Nanobody side chains against the E40-E41 and R66-W67 surface of a DUF5615 domain-containing protein

The target is a DUF5615 domain-containing protein from the PVC group of bacteria, and the site poses a mixed chemical problem. Two acidic residues, E40 and E41, lie on a helix close to the greasy L37 and A44 and the basic R45. Nearby, a second helix presents R66, W67 and H70, followed by a loop with V72 and P73. A binder here has to answer charges of both signs while covering greasy and aromatic surface between them. The structures and binding outcomes described here all come from a computational prediction model; none was measured.

Target sequence: MSLAVYMDVHVPAAVTEGLRRKLLDVRTAQADSAGRLSDEELLARATAVGCVLLTLDADFLEITARWQQHGVPFSGVLFAPQGTPIGRMIEDSELCLAGMTADEFRSRLVHLPLR

The binder is a nanobody of 122 residues, numbered sequentially along the chain rather than by an antibody scheme.

Starting nanobody: QVQLQESGGGSVQAGGSLKLSCAASGRTISDYSIGWFRQAPGQDREFVATISRDDIAIYADSVKGRFTISRDNAKNTGYLQMNSLKPEDTAVYYCAAGKGSILLPEEEVDYWGQGTQVTVSS

Structure prediction before any mutation:
Amino acid sequence: MSLAVYMDVHVPAAVTEGLRRKLLDVRTAQADSAGRLSDEELLARATAVGCVLLTLDADFLEITARWQQHGVPFSGVLFAPQGTPIGRMIEDSELCLAGMTADEFRSRLVHLPLR
Amino acid sequence: QVQLQESGGGSVQAGGSLKLSCAASGRTISDYSIGWFRQAPGQDREFVATISRDDIAIYADSVKGRFTISRDNAKNTGYLQMNSLKPEDTAVYYCAAGKGSILLPEEEVDYWGQGTQVTVSS
Repeated sequence: MSLAVYMDVHVPAAVTEGLRRKLLDVRTAQADSAGRLSDEELLARATAVGCVLLTLDADFLEITARWQQHGVPFSGVLFAPQGTPIGRMIEDSELCLAGMTADEFRSRLVHLPLR
Repeated sequence: QVQLQESGGGSVQAGGSLKLSCAASGRTISDYSIGWFRQAPGQDREFVATISRDDIAIYADSVKGRFTISRDNAKNTGYLQMNSLKPEDTAVYYCAAGKGSILLPEEEVDYWGQGTQVTVSS
């Protein structure tokens, strides 16, 4: 079973559409009316709905480290730096979401691209 | 100046339920995150659950699916519904409030309650 993904507001729509064309379960912060949540609230929301969060926001490097340090679980984060090619985001996100279990992704941040 | 007062603690058999309340006085805490922490004898205080001002809840893995945190801003009160209680849940439970990170790390907690004892018998 592939994992579901929750798209941060700044993720390009082309990535959302590319992952949906690959038949992944894709939710967006916009459709969830979550655009005004703080970054930590967004991570908590994605976790509550059982989704890995895909983001371009480097603030999540510090946020996930803090959650790990305090023993607070989350469903996982895919982080892609600004400027990552759209095709690489789609392909590498699919590899992670299809290839990892929820347990393997729990409380983990994975950097894209995979290289 | 805010005071937090926990209530609803007590003794219950394993499998039972309790509902804790955390009543705030002195000022409205609707802009605060509310949290529940617990401390068993000889152990560090541990995170149980928090709820943000936007009603976003976070739970420790050990209580997820059994405990529900909620808030009623009109009553200036937070709640922790504890179902399917286990002996391992035995602890003093503390209410906390703060405006920083929704994790409510101890250094960002503005107000603590005095604690209420929960005892779960096997």

In the starting model, the second binding loop (CDR2) sits over the E41 side: S52 hydrogen-bonds to E41, I56 packs on L37, E41 and A44, and I58 packs on A44 and W67. The third loop (CDR3) covers the other side. Its I102 lies against E40 and E41, L103 reaches R66, W67, H70 and V72, and E108 forms a salt bridge with R66. Framework residues F47 and D61 touch V72 and P73.

The first mutant carries D54->N in CDR2. D54 packs on target L37 and E41, and its negative charge sits close to that of E41. The replacement is predicted to improve binding, so N54 enters the parent sequence. N54 keeps both packing contacts and adds a hydrogen bond to E41. The likely reason is charge: asparagine is neutral, so a repulsion gives way to a polar contact.

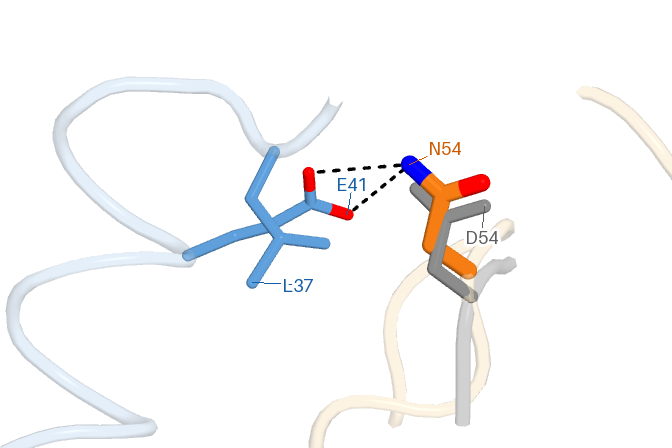
Close-up of D54->N near target L37 and E41, with the old side chain in gray, the new one in orange and the target residues in blue. These views use one predicted model apiece and draw its polar contacts as dashes; the text counts only contacts that most of the models share.

The next mutant combines Y59->F in CDR2 with P105->Y in CDR3. Y59 has no steady target contact, and P105 only grazes H70. Predicted binding is reduced, and the parent sequence stays as it was. Y105 does pack on R66 and H70, while F59 makes only faint contact with V72 and P73. Elsewhere, S101 and the backbone of I102 lose their hydrogen bonds to E40, though S101 gains one to S38. Those lost bonds may outweigh the new aromatic contact, but the pair cannot be separated here.

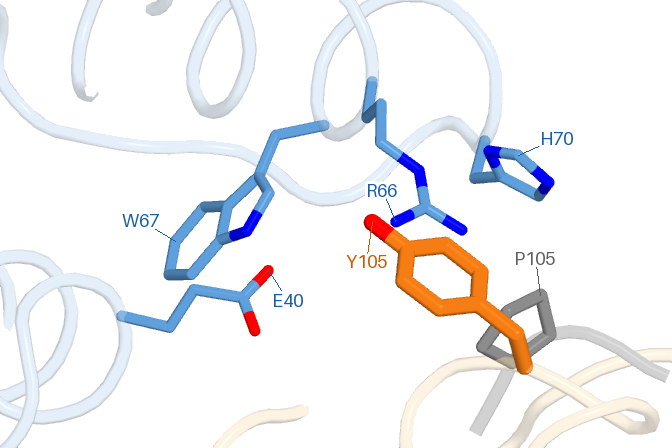
Close-up of P105->Y, with target E40, R66, W67 and H70 drawn.

P105->Y is now paired with I58->A. In the parent sequence I58 packs on A44 and W67, and P105 still has only its light touch on H70. Computed binding goes up, and both replacements are carried forward. A58 barely reaches A44, but Y105 now hydrogen-bonds to E40 and packs on E40, R66 and H70. L104 takes up packing on W67 and V72 as L103 leaves W67. S101 and I102 again give up their bonds to E40, with S101 turning to S38. A smaller residue at 58 may leave room for this arrangement, though neither replacement is tested alone.

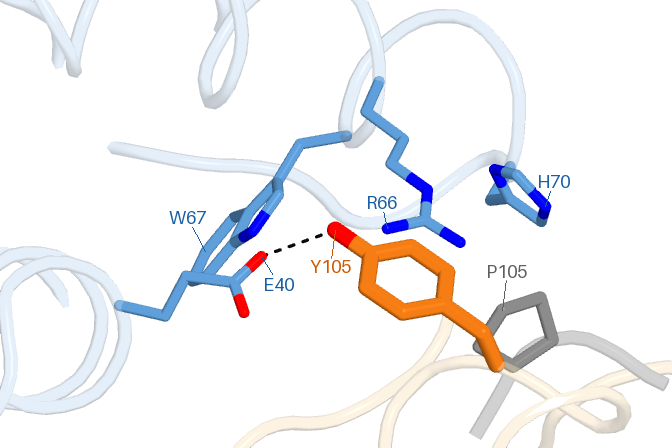
Close-up of P105->Y in the mutant that also carries I58->A, with target E40, R66, W67 and H70 drawn.

The following mutant has I56->D and S101->K. I56 packs on L37, E41, A44 and R45, while S101 hydrogen-bonds to S38. The mutant scores far below the parent sequence, which is kept. The model does not settle on a trustworthy placement, so no new contacts can be read. An acidic residue at 56 would bring charge to a partly greasy patch beside E41, a plausible source of trouble, but the share due to K101 is unknown.

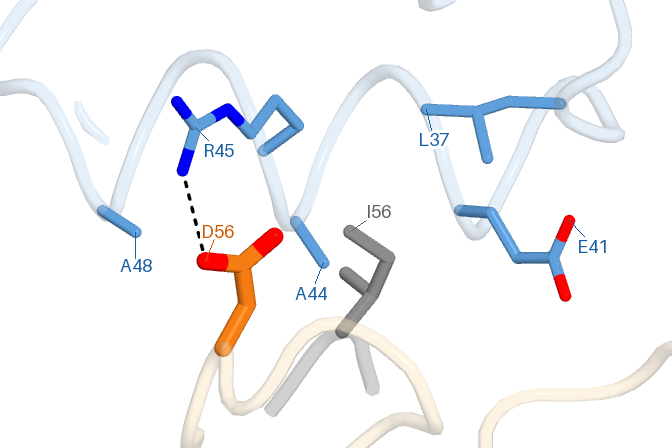
Close-up of I56->D, with target L37, E41, A44, R45 and A48 drawn.

Next comes Y105->L alone. Y105 hydrogen-bonds to E40 and packs on E40, R66 and H70. The replacement is predicted to impair binding severely, and Y105 stays. L105 still packs on R66 and H70 but loses E40 altogether. The salt bridge from E107 to R66 also disappears, and E108 comes near the like-charged E40. Leucine's side chain cannot hydrogen-bond, which probably explains part of the loss.

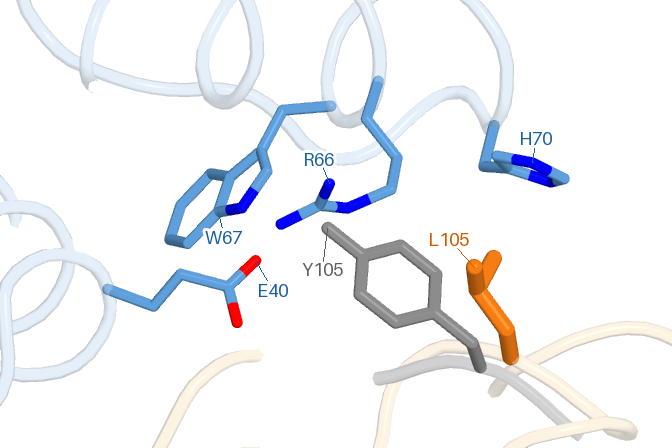
Close-up of Y105->L, with target E40, R66, W67 and H70 drawn.

I56->G is then tried by itself. The isoleucine lies over L37, E41, A44 and R45. Predicted binding is greatly reduced, and I56 remains in the parent sequence. Again the modelled pose is too uncertain to give contacts for the new residue. Glycine has no side chain with which to cover the patch, so lost packing is the simplest inference.

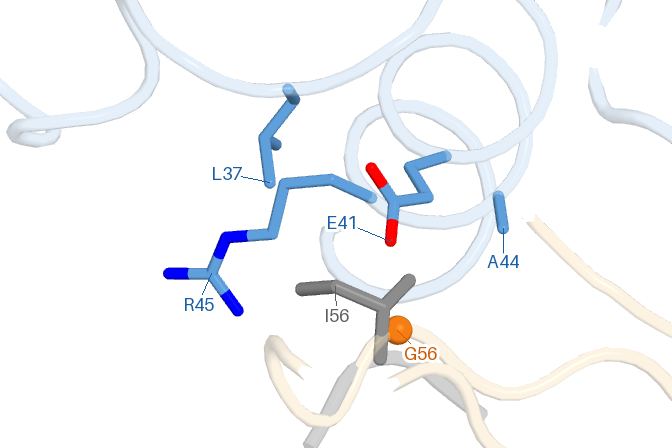
Close-up of I56->G, with target L37, E41, A44 and R45 drawn.

Another CDR3 mutant joins I102->V with E107->D. I102 packs on E40 and E41, and E107 forms a salt bridge with R66. Computed binding goes down by a large margin, so neither replacement is kept. V102 holds the same two packing contacts, whereas D107 only brushes R66 and has no salt bridge; Y105 also loses its packing on E40. Aspartate is one carbon shorter than glutamate, which may leave its charge short of R66, although the effect of V102 is not isolated.

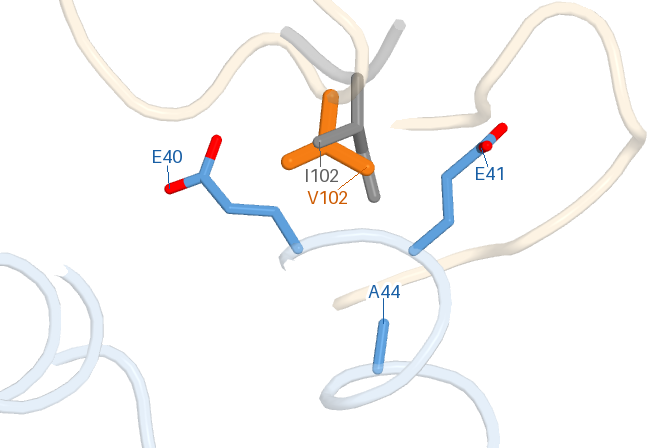
Close-up of I102->V, with target E40, E41 and A44 drawn.

E107->Y, tested alone, exchanges the acid that pairs with R66 for an aromatic residue. This mutant scores below the parent sequence, which therefore keeps E107. Y107 makes slight contact with R66 and H70. The salt bridges to R66 from both E107 and E108 are gone, E108 sits near E40, and packing by I102 on E41 and by Y105 on E40 is lost. A neutral ring cannot replace the charge pairing with R66, a likely part of the cost.

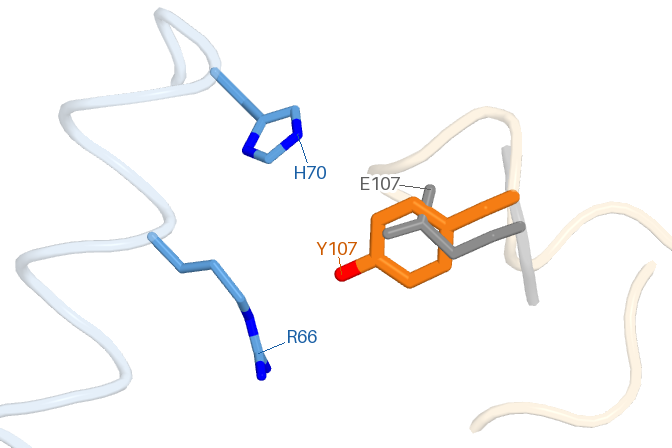
Close-up of E107->Y, with target R66 and H70 drawn.

Back in CDR2, N54->W replaces the residue that packs on L37 and E41 and hydrogen-bonds to E41. Predicted binding is reduced, and N54 is retained. W54 actually spreads over more of the target, packing on L37, E41, A44, R45 and A48. It does so without the bond to E41, while F47 leaves V72, I56 leaves R45 and Y105 no longer packs on E40. The large side chain may disturb its neighbours more than its added packing repays.

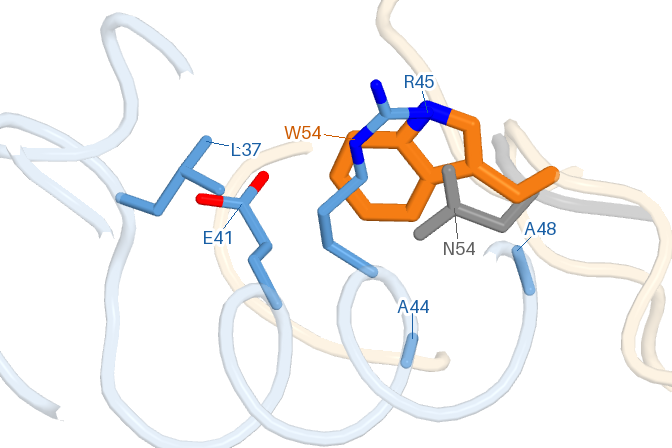
Close-up of N54->W, with the old binder laid onto the new pose and target L37, E41, A44, R45 and A48 drawn.

Y59->F returns, this time with L104->I. Y59 lightly touches V72 and P73, and L104 packs on W67 and V72. The double mutant is predicted to improve binding, and F59 and I104 both join the parent sequence. Each new residue keeps the partners of the old one, and I102 loses its packing on E41. The listed contacts do not explain the gain, nor do they show which replacement supplies it.

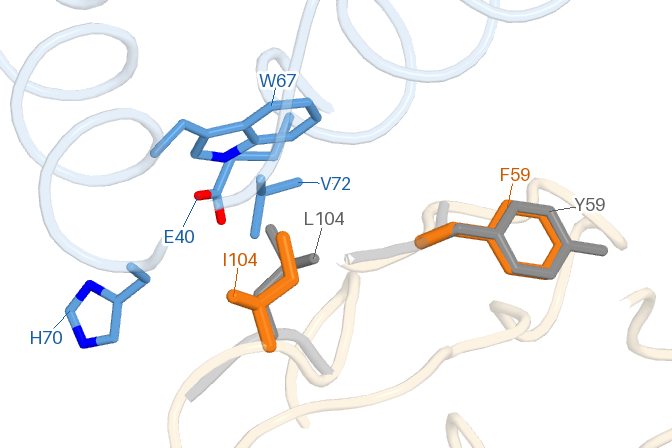
Close-up of L104->I and Y59->F, with target E40, W67, H70 and V72 drawn.

One mutant restores isoleucine at 58, A58->I, and adds Y105->S. A58 barely meets A44; Y105 hydrogen-bonds to E40 and W67 and packs on E40, R66 and H70. Computed binding falls far below that of the parent sequence, which is unchanged. I58 regains A44 and W67, but S105 keeps only H70. I56 withdraws from A44 and R45, and E107 loses its salt bridge with R66. Serine is probably too small to span the surface that tyrosine covers, though two replacements share this result.

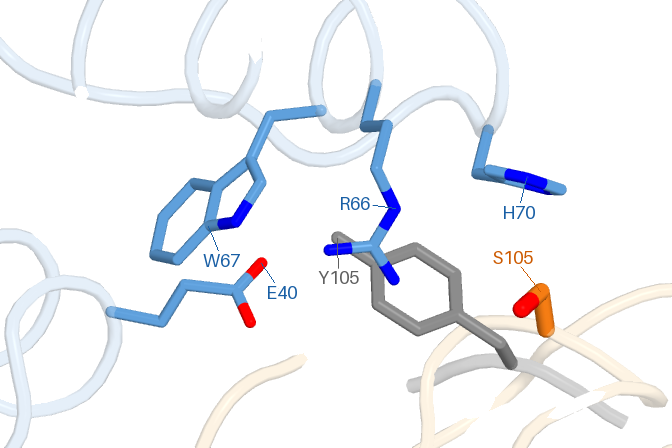
Close-up of Y105->S in the mutant that also carries A58->I, with target E40, R66, W67 and H70 drawn.

F59->Q tests a polar side chain where phenylalanine has only faint contact with V72 and P73. Predicted binding is essentially unchanged, and F59 stays. Q59 makes the same faint contacts, so this position probably has little hold on the target through its side chain.

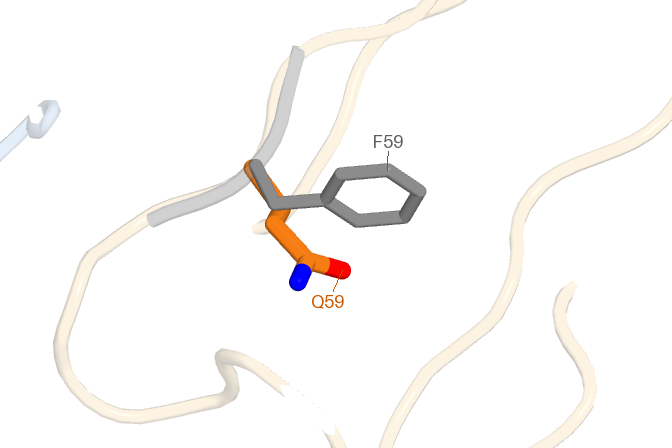
Close-up of F59->Q, with no target residue near enough to be drawn.

Y105->S is next examined alone, removing the tyrosine that bonds to E40 and W67 and packs on E40, R66 and H70. The replacement is predicted to impair binding, and Y105 is kept. S105 again reaches only H70, and the E107 salt bridge with R66 is lost. New packing by I102 on E41 and by I104 on R66 and H70 does not make up the difference. Since serine is polar but small, the loss suggests that both the reach and the ring of tyrosine matter.

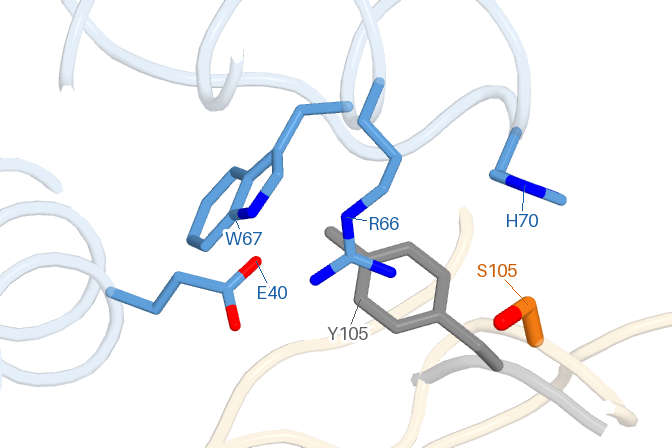
Close-up of Y105->S as a single replacement, with target E40, R66, W67 and H70 drawn.

The next mutant joins N54->L with A58->I. N54 packs on L37 and E41 and bonds to E41, while A58 hardly touches A44. Predicted binding is reduced, and the parent sequence keeps both residues. L54 packs on L37 alone. I58 gains A44 and W67, but I56 gives up A44 and R45. Leucine cannot hydrogen-bond to E41 through its side chain, a probable contributor, with the effect of I58 still mixed in.

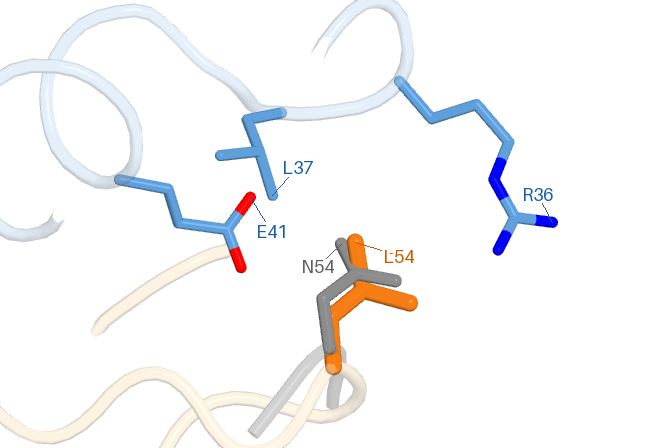
Close-up of N54->L, with target R36, L37 and E41 drawn.

F59->L is paired with I102->T. F59 lies lightly near V72 and P73, and I102 packs on E40. This mutant scores below the parent sequence, so neither replacement is adopted. L59 keeps the faint contacts and T102 hydrogen-bonds to E40, but E108 loses its salt bridge with R66. That lost charge pairing may cost more than the new polar contact returns.

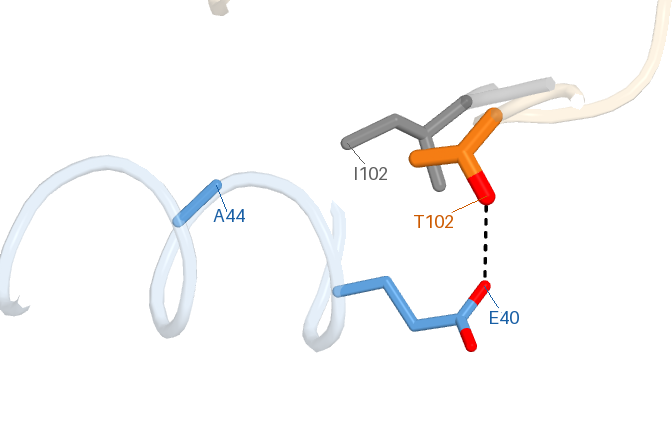
Close-up of I102->T in the mutant that also carries F59->L, with target E40 and A44 drawn.

S52->F and I104->P are then combined. S52 packs on and hydrogen-bonds to E41; I104 packs on W67 and V72. Computed binding goes down sharply, and both original residues stay. The placement is too uncertain to read contacts. Phenylalanine's side chain cannot hydrogen-bond to E41, which may contribute, but the two effects cannot be divided.

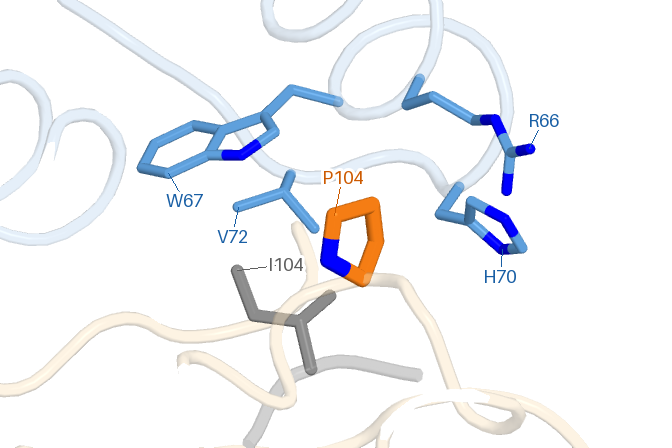
Close-up of I104->P, with target R66, W67, H70 and V72 drawn.

I102->T appears again, now with F59->I. The starting contacts are the same: F59 faintly near V72 and P73, I102 on E40. Binding is predicted to be impaired, and the parent sequence stands. I59 changes nothing in its own contacts and T102 bonds to E40, yet E108 loses R66 and lies near E40. Like charges there could add to the loss of the salt bridge.

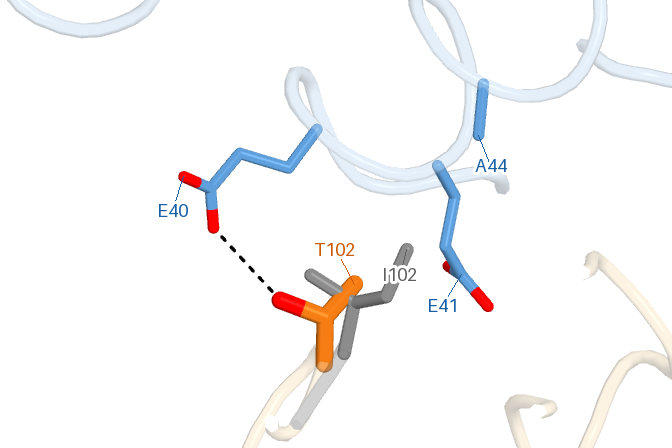
Close-up of I102->T in the mutant that also carries F59->I, with target E40, E41 and A44 drawn.

The best design is therefore the parent sequence with N54, A58, F59, I104 and Y105, predicted to bind far better than the starting nanobody.

Final nanobody: QVQLQESGGGSVQAGGSLKLSCAASGRTISDYSIGWFRQAPGQDREFVATISRNDIAAFADSVKGRFTISRDNAKNTGYLQMNSLKPEDTAVYYCAAGKGSILIYEEEVDYWGQGTQVTVSS

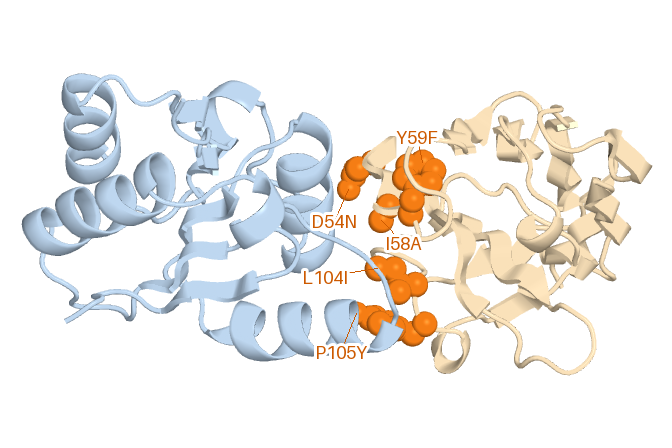
The whole final complex, with the target in pale blue, the binder in pale orange and the side chains that differ from the start shown as orange spheres.

For this target, the predictions favor a neutral, polar residue at binder position 54, where asparagine bonds to E41; aspartate, tryptophan and, in a paired test, leucine all do less well. Position 56 wants a greasy side chain over L37, A44 and the neighbouring E41 and R45, and glycine there is costly. Position 105 favors tyrosine, which joins E40, W67, R66 and H70; leucine and serine each lose much of that reach. Its benefit appears together with alanine at 58, so the two are best considered as a pair. Glutamate at 107 suits R66, and E108 supports it, provided the acids stay clear of E40.

Other lessons are less certain. Isoleucine at 102 and serine at 52 look worth keeping, but their replacements were tested only in pairs. Isoleucine at 104 fits W67 and V72, though its own contribution is not isolated. Position 59 tolerates phenylalanine or glutamine equally and seems a poor place to seek gains. Above all, the predictions advise against acids beside E40 and E41, against trading the R66 salt bridges for bulk, and against judging a replacement by added contact alone.